# Edits to a minibinder against a ribonucleotide reductase domain

The starting design was a 64-residue minibinder directed at a bacterial ribonucleotide reductase N-terminal alpha domain-containing protein.

Target sequence: MIANEVAKNWILLNNEIMIKHDDEFSLHKDKEAVRAYFLEYVNKNTVFFYTLKEKVDYLIENDYYIDFYQWFTFEQMEEVYNYVFAKKFRFQSFMAAFKFFQSYALRDDSGEKFLERYEDRVVAVALFLAREEGVQKAIEYAEIMINQEYQPATPTFLNAGKKRSGELVSCFLDEIW

Starting binder sequence: MEVEIKEVELDGKKYVATIFKKSFSGKGPPLVFWFDEDDNYYKPPSAEDLDDKSKKILELALKQ

The predicted pose of the binder on its target:
């Protein structure tokens, strides 16, 4: 409702900026759009957890994530999370942030609350890819992704590590795009 | 999620803080994310991982 109207207004503003300044793209306007998107919408609609273990356990126990405990201890997963969050990732553009939260970020069953930030998606993909290779390989995969040296294919970035993958991606893409 | 947005000043710099008052489980202290004047954005992985600067920003924001 109000959150959707804010998101629609940010899309319209960003499109106007891009059309008006094809040859003179303004990073200040795009950064302002990202900041306001987070302050007015993303942060208000994100679940946060007291501890990382509470988050990981909740996501696994409620079938949002596959059971990563089959391959990793909590301490190994924590090492990957700490590595990725220490990079202090920031979206470079409004469209990148908007696409991530609209298309990739895991949501709760209501569809209204985000259960992931960008860093969480990177960690989950890294753990998934390395699940038979070990925590050091997971860190290597996470490093190249968070440094934007490698971008997984869209189905991988959307689905890896999620227990409800595949059907949601197809249905969402057909209905939205 | 119940959040508040507060402007604070620490050591001569201005910050815009987002305060998450209650965790999912209801346990632990509030969480804070912040933007500074230089467009840096701080977001820890959990409330128990706040660094010393973020704890000060949170304290100042909660006093308002």
């Amino acid at each position: 409702m109000i959150a959707n109207e804010v998101a629609k207004n940010w899309i319209l503003l960003n499109n106007e900026i891009m059309i008006k300044h094809d040859d003179e793209f303004s990073l200040h306007k795009d950064k302002e759009a990202v900041r306001a998107y987070f302050l007015e919408y993303v942060n208000k609609n994100t679940v946060f957890f007291y501890t990382l273990k509470e988050k990981v356990d909740y996501l696994i126990e409620n079938d949002y994530y596959i059971d990563f405990y089959q391959w990793f201890t909590f301490e190994q997963m924590e090492e990957v999370y700490n590595y990725v969050f220490a990079k202090k990732f920031r979206f470079q553009s409004f469209m990148a942030a908007f696409k991530f939260f609209q298309s990739y970020a895991l949501r709760d069953d209501s569809g209204e609350k985000f259960l992931e930030r960008y860093e969480d998606r990177v960690v989950a993909v890294a753990l998934f890819l390395a699940r038979e290779e070990g925590v050091q390989k997971a860190i290597e995969y996470a490093e190249i992704m968070i440094n934007q040296e490698y971008q997984p294919a869209t189905p991988t970035f959307l689905n890896a590590g999620k227990k409800r993958s595949g059907e949601l991606v197809s249905c969402f893409l057909d209905e939205i795009w | 999620m119940e959040v508040e947005i507060k402007e604070v000043e620490l050591d001569g710099k201005k910050y815009v803080a987002t305060i998450f008052k209650k965790s999912f489980s209801g346990k632990g202290p509030p969480l804070v994310f912040w933007f500074d004047e230089d467009d840096n954005y701080y977001k820890p992985p959990s409330a128990e991982d706040l660094d010393d600067k973020s704890k000060k920003i949170l304290e100042l924001a909660l006093k308002q």

All structures and effects on binding described here come from computation, not experiment.

The binder's four strands lay against a helical stretch of the target bearing Lys31, Arg35, Phe38, Leu39, Asn43 and Lys44. Two binder loops, around Phe24 and Ala47, met the target loop from Val47 to Thr51 and formed backbone hydrogen bonds with it. Each variant was compared with its parent, the best design at that point. Edited residues always belong to the binder.

## Lys21Met and Phe33Tyr

With these edits, predicted binding was essentially unaffected. Loop residue Lys21 had no steady target contact, and methionine only grazed target Phe48. On the third strand, Tyr33 kept the phenylalanine's packing against target Arg117 and added a hydrogen bond to it. The extra contacts brought no net benefit, and the parent was retained.

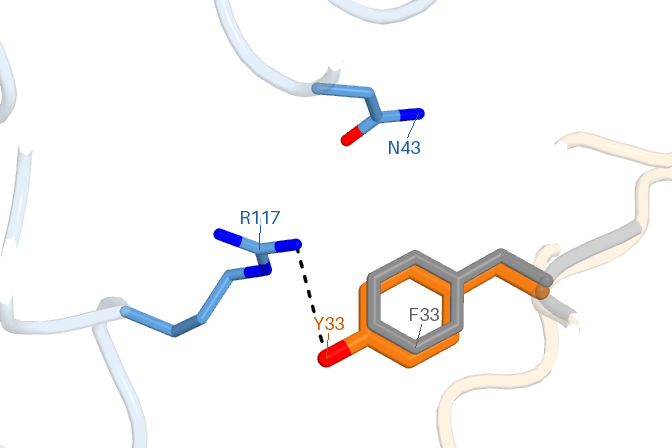
Phe33Tyr beside target Asn43 and Arg117, with the old side chain gray, the new one orange and target residues blue. The close-ups each come from a single predicted structure, whose polar contacts are dashed; only those that persist from model to model count as bonds in the text.

## Ile5Phe, Phe20Lys, Phe24Asp and Lys43Glu

Under these edits, modelled binding was far worse, and no reliable pose emerged. In the parent, Ile5 touched target Leu39, Phe20 lay on target Asn43 and Phe48, and Lys43 paired with target Glu119. Phe24 sat among target Val47, Phe49 and Tyr58. Replacing two aromatic rings with charges on a largely nonpolar surface was a plausible cause, although no edit was isolated. The variant was discarded.

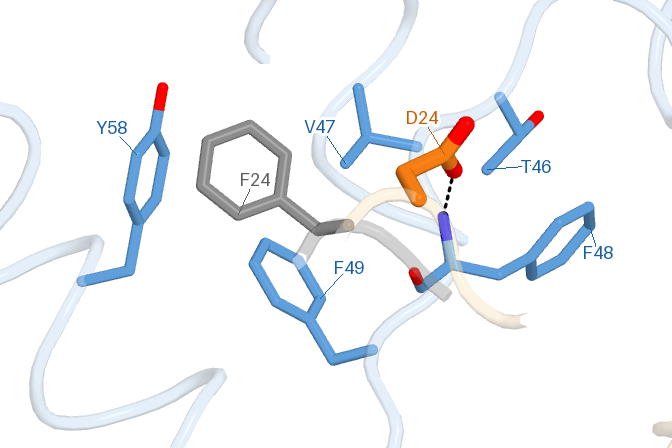
Phe24Asp with target Thr46, Val47, Phe48, Phe49 and Tyr58.

## Lys22Ile

The predicted outcome of Lys22Ile was a large loss of affinity. The binder could no longer be placed with confidence, yet Lys22 had made no steady target contact, so contacts did not explain the result. A branched hydrophobic residue may have disturbed the loop leading to binder Phe24. Lysine stayed.

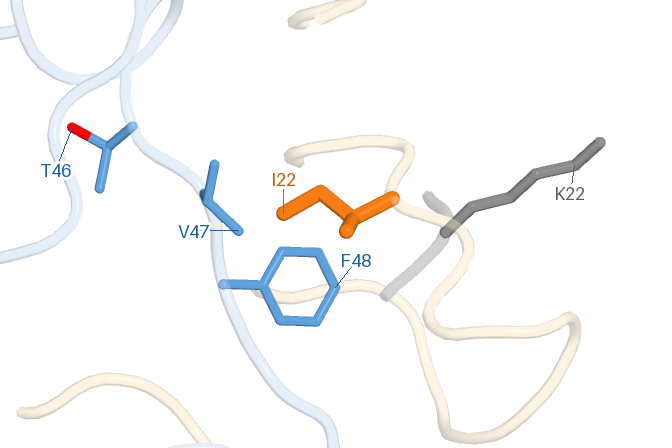
Lys22Ile laid onto the parent's pose, near target Thr46, Val47 and Phe48.

## Phe24Ile, Phe35Asn, Asp39Lys and Ala47Asp

With this set, computed binding suffered severely and the pose became uncertain. Besides changing the loop residue at 24, it removed the Phe35 ring from target Arg35, Phe38 and Leu39. It also reversed the charge that had paired with target Lys31 and put an acid where Ala47 had rested on target Tyr50. Lost packing and charge repulsion may both have contributed. None of the edits was kept.

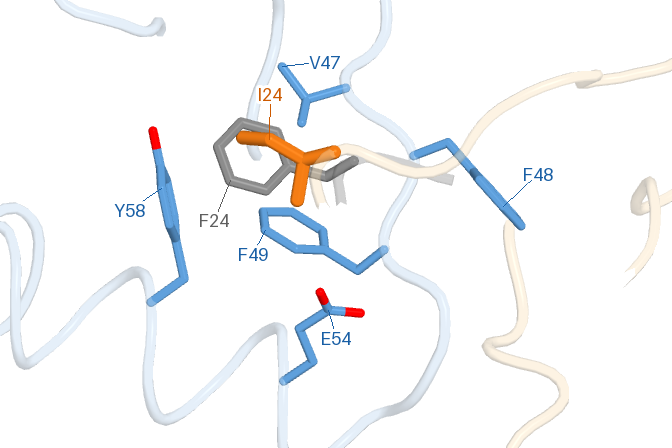
Phe24Ile with target Val47, Phe48, Phe49, Glu54 and Tyr58.

## Lys27Gln, Gly28Met, Phe35Tyr and Pro44Arg

Under these four edits, predicted binding was far worse, with no dependable placement. Lys27 and Gly28 had only brushed target Tyr50, and Pro44 target Phe85, whereas Phe35 had packed on the target helix. Glycine and proline often set the shape of a loop, so the damage may have been partly conformational. The parent stood.

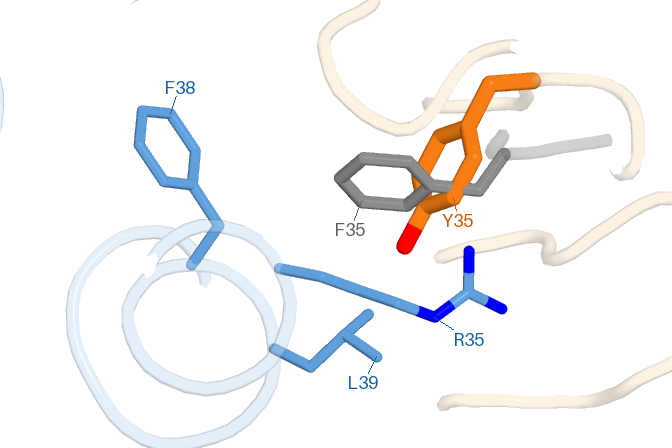
Phe35Tyr laid onto the parent's pose, with target Arg35, Phe38 and Leu39.

## Glu48Met

For Glu48Met, the prediction was a gain of affinity. Like glutamate, methionine packed on target Tyr50 and Thr51 and shared a backbone hydrogen bond with Tyr50. Nearby, binder Pro45 gained a backbone hydrogen bond to target Lys55. An uncharged, flexible side chain probably suited the aromatic surface better than a carboxylate, which is costly to shield from water. This variant became the parent.

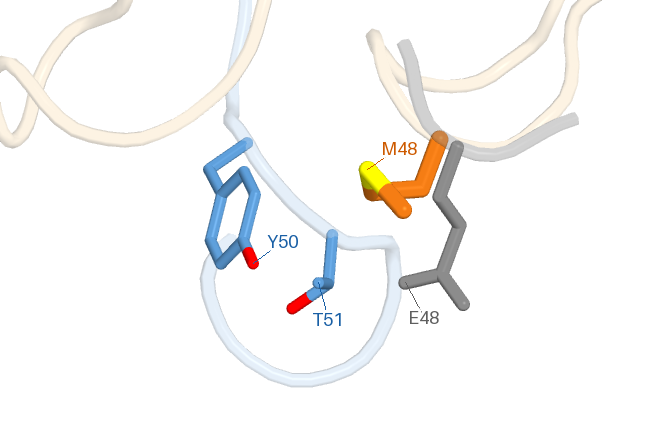
Glu48Met against target Tyr50 and Thr51.

## Gly28Pro and Phe35Tyr

With this pair, modelled binding suffered. Proline, like glycine, made only glancing contact with target Tyr50. Tyr35 kept target Arg35 and Leu39 but exchanged Phe38 for Arg90, and binder Lys43 lost its hydrogen bond to the backbone of target Phe89. The hydroxyl may have displaced the ring, or proline may have strained the loop. Both edits were dropped.

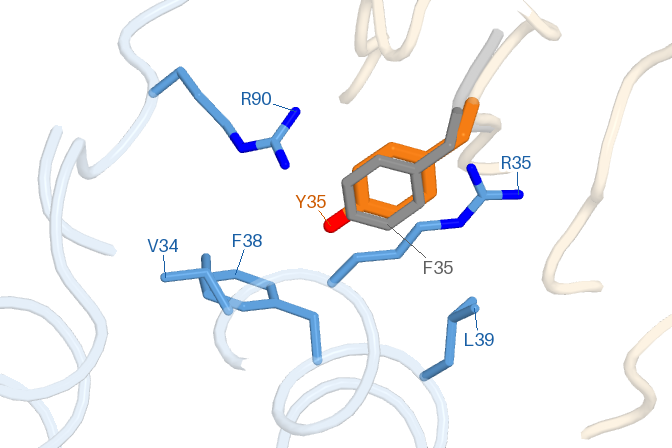
Phe35Tyr among target Val34, Arg35, Phe38, Leu39 and Arg90.

## Phe24Ile and Lys43Glu

Under these edits, computed binding was better. Ile24 preserved the packing on target Val47, Phe49 and Tyr58 and the backbone hydrogen bond with target Phe48, so a ring appeared unnecessary there. Glu43 gave up the lysine's links to target Phe89 and Glu119, instead forming a salt bridge with target Arg117 and touching target Phe38, although it remained near the like charge of Glu119. Binder Tyr41 also changed hydrogen-bond partners.

Each edit had appeared in an earlier unfavorable set, which showed how little such sets reveal about their members. Both were carried forward, with their separate contributions unresolved.

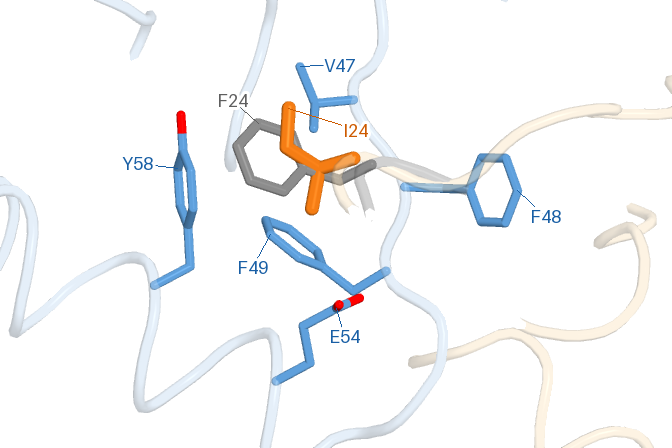
Phe24Ile with target Val47, Phe48, Phe49, Glu54 and Tyr58.

## Asn40Arg

The predicted outcome of Asn40Arg was a loss of affinity. Both side chains at this fourth-strand position only skimmed target Arg90. Binder Tyr41 traded its hydrogen bond to the backbone of target Phe91 for one to target Arg117, and binder Glu43 left target Phe38. A new positive charge near target Arg90 and Lys31 was probably unfavorable. Asparagine was retained.

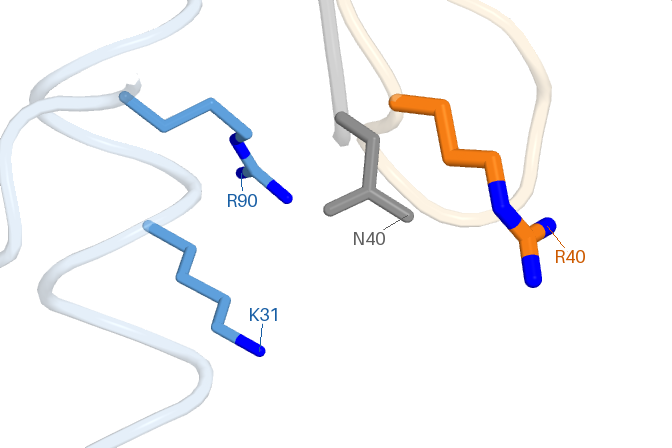
Asn40Arg near target Lys31 and Arg90.

## Val3Leu, Lys22Arg, Lys27Met and Asp39Ile

With these edits, predicted binding fell sharply and no trustworthy pose remained. In the parent, Val3 touched target Lys44, Lys22 grazed target Phe48 and Lys27 lay on target Tyr50. Asp39 packed on target Lys31 and by then formed a salt bridge with target Arg35. Isoleucine could not supply that pairing, making it one candidate cause among four. The set was rejected.

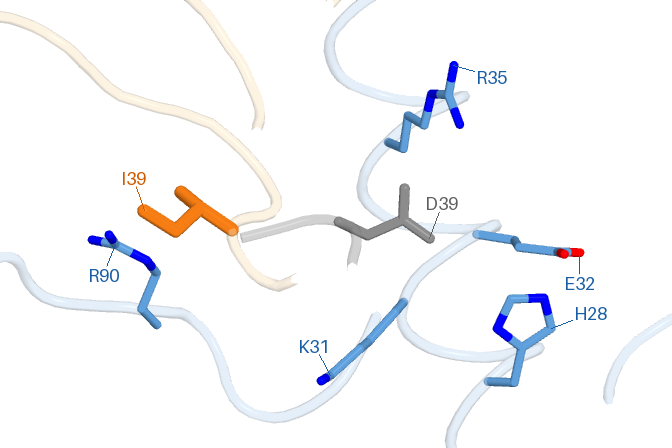
Asp39Ile laid onto the parent's pose, with target His28, Lys31, Glu32, Arg35 and Arg90.

## Ile5Asn, Lys22Arg, Trp34Tyr and Tyr41His

Under this combination, modelled binding was better. On the first strand, Asn5 still packed on target Leu39 and added a hydrogen bond to its backbone. The smaller His41 stayed on target Phe38 and hydrogen-bonded to target Asn43, relinquishing the tyrosine's contacts with target Arg90 and Phe91. Arg22, like lysine, only brushed target Phe48, and neither residue at 34 made steady contact. The new polar contacts may have helped, but no edit could be credited alone. All four entered the parent.

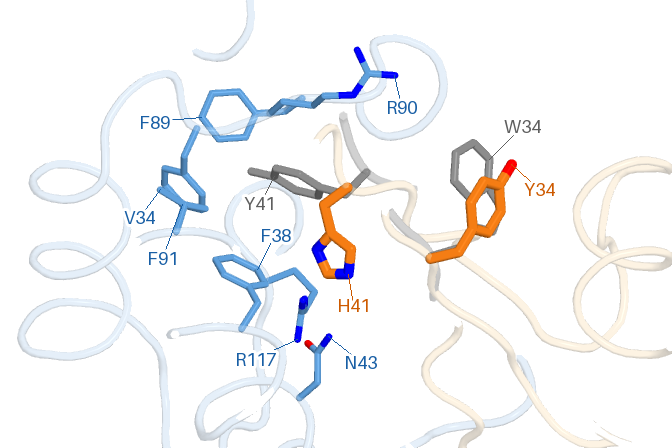
Tyr41His and Trp34Tyr with target Val34, Phe38, Asn43, Phe89, Arg90, Phe91 and Arg117.

## Asp39Gln

For Asp39Gln, a loss of affinity was predicted. Glutamine kept the packing on target Lys31 but lost the salt bridge to target Arg35. This single edit suggested that the basic patch needed a negative charge and that polarity alone was insufficient, consistent with the earlier sets containing lysine or isoleucine here. Aspartate stayed.

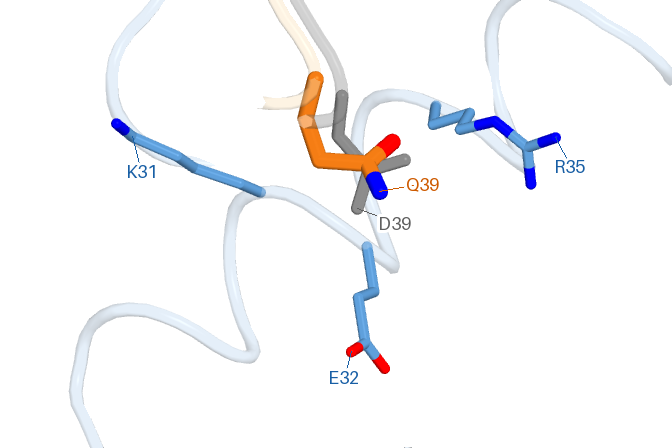
Asp39Gln beside target Lys31, Glu32 and Arg35.

## Phe20Asn and Leu31Glu

With these two edits, computed binding suffered. Phe20 had spanned target Asn43, Thr46 and Phe48, whereas asparagine reached only Phe48. Glu31 still touched that ring but offered a carboxylate in place of leucine's hydrocarbon. The two strands probably lost useful nonpolar cover over target Phe48. Neither edit was adopted.

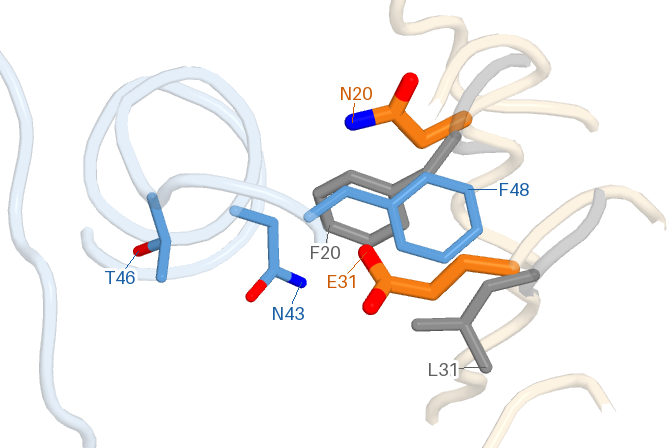
Phe20Asn and Leu31Glu with target Asn43, Thr46 and Phe48.

## Asn5Met and Val16Lys

Under these edits, predicted binding was far worse. Met5 packed on target Leu39 without the hydrogen bond to its backbone. On the second strand, Lys16 kept Leu39 but lost the valine's contact with target Arg35, and binder His41 lost its bond to target Asn43. Since a hydrophobic residue had served at position 5 before, repulsion between Lys16 and target Arg35 was the likelier explanation, though it was not tested alone. The parent was kept.

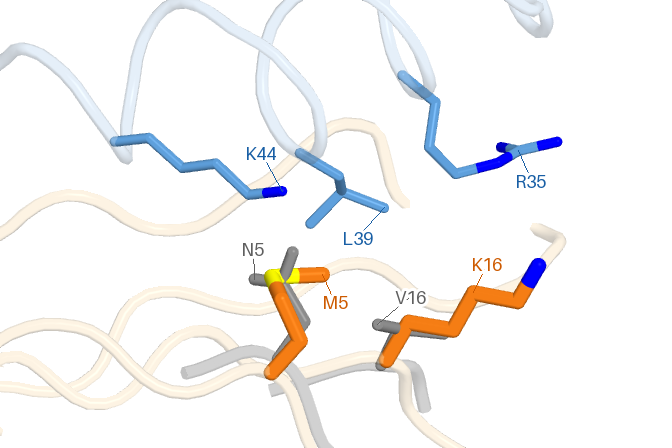
Asn5Met and Val16Lys with target Arg35, Leu39 and Lys44.

## Val3Ala

The modelled outcome of Val3Ala was a loss of affinity. Alanine still touched target Lys44, and a few contacts appeared elsewhere, so the contact pattern gave no clear reason. Valine may have covered more of the lysine's aliphatic stem or better supported the first strand. It was retained.

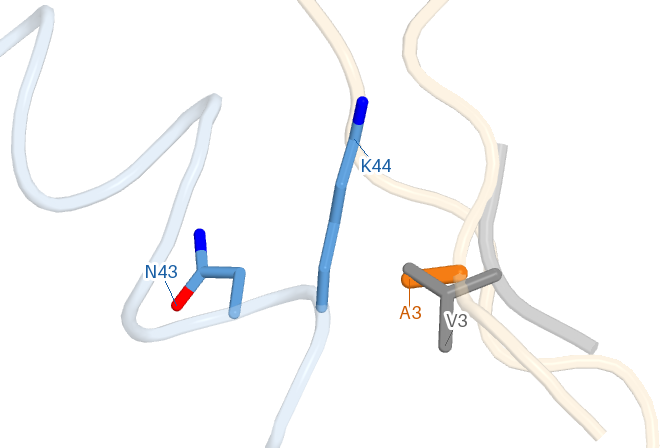
Val3Ala beside target Asn43 and Lys44.

## Pro45Val

With Pro45Val, predicted binding suffered. Both residues packed on target Phe85, and no other contact change accounted for the decline. Proline's rigidity may have helped position the loop that ran on to target Tyr50. Proline remained.

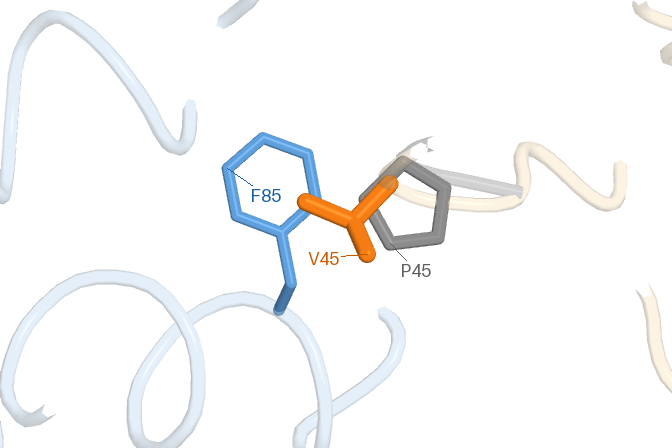
Pro45Val against target Phe85.

## Ile19Val and Leu31Ala

Under this pair, computed binding was worse. Neither residue at position 19 made steady target contact. Ala31 still reached target Phe48 with a much smaller side chain, while binder Phe20 lost contact with target Asn43. Thinner packing on Phe48 was a plausible cause, though Val19 could have affected the fold. The edits were not kept.

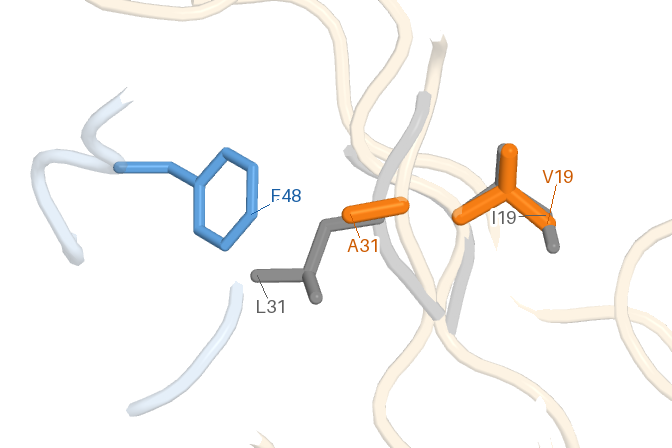
Leu31Ala and Ile19Val with target Phe48.

## The resulting design

The best design carried Ile5Asn, Lys22Arg, Phe24Ile, Trp34Tyr, Tyr41His, Lys43Glu and Glu48Met. Its predicted binding was far better than that of the start, and its interface was modelled with confidence.

Final binder sequence: MEVENKEVELDGKKYVATIFKRSISGKGPPLVFYFDEDDNHYEPPSAMDLDDKSKKILELALKQ

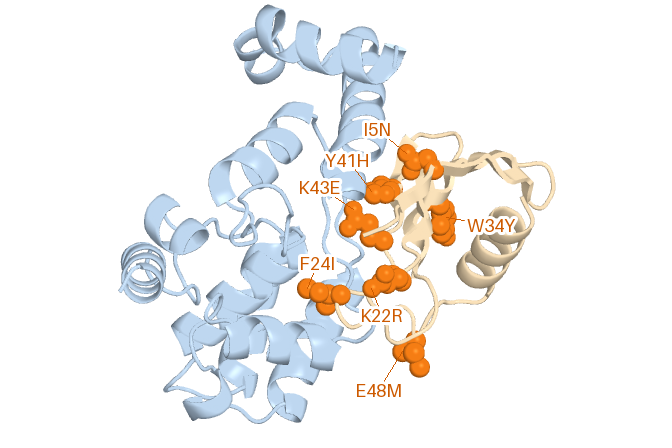
The final complex, with the target pale blue, the binder pale orange and side chains that differ from the start as orange spheres.

## What the target wants from a binder

Along the target loop, the predictions favored nonpolar side chains: binder Phe20 and Leu31 over target Phe48, Ile24 among target Val47, Phe49 and Tyr58, and Ala47 and Met48 on target Tyr50. Backbone hydrogen bonds from binder positions 24 and 47 accompanied this packing.

Along the target helix, they favored hydrophobic binder residues at 3, 16 and 35, with an acid at 39 facing target Lys31 and Arg35. Binder Asn5 and His41 supplied hydrogen bonds, and Glu43 paired with target Arg117, although these three were favored only in combination with other edits.

The predictions disfavored neutralizing binder Asp39, shrinking Val3 and adding positive charge at 40. Less directly, they argued against lysine at 16 and against small or charged residues at 20 and 31. They also favored keeping binder Pro45 and a long basic residue at 22, positions whose value may lie in shaping the binder's loops.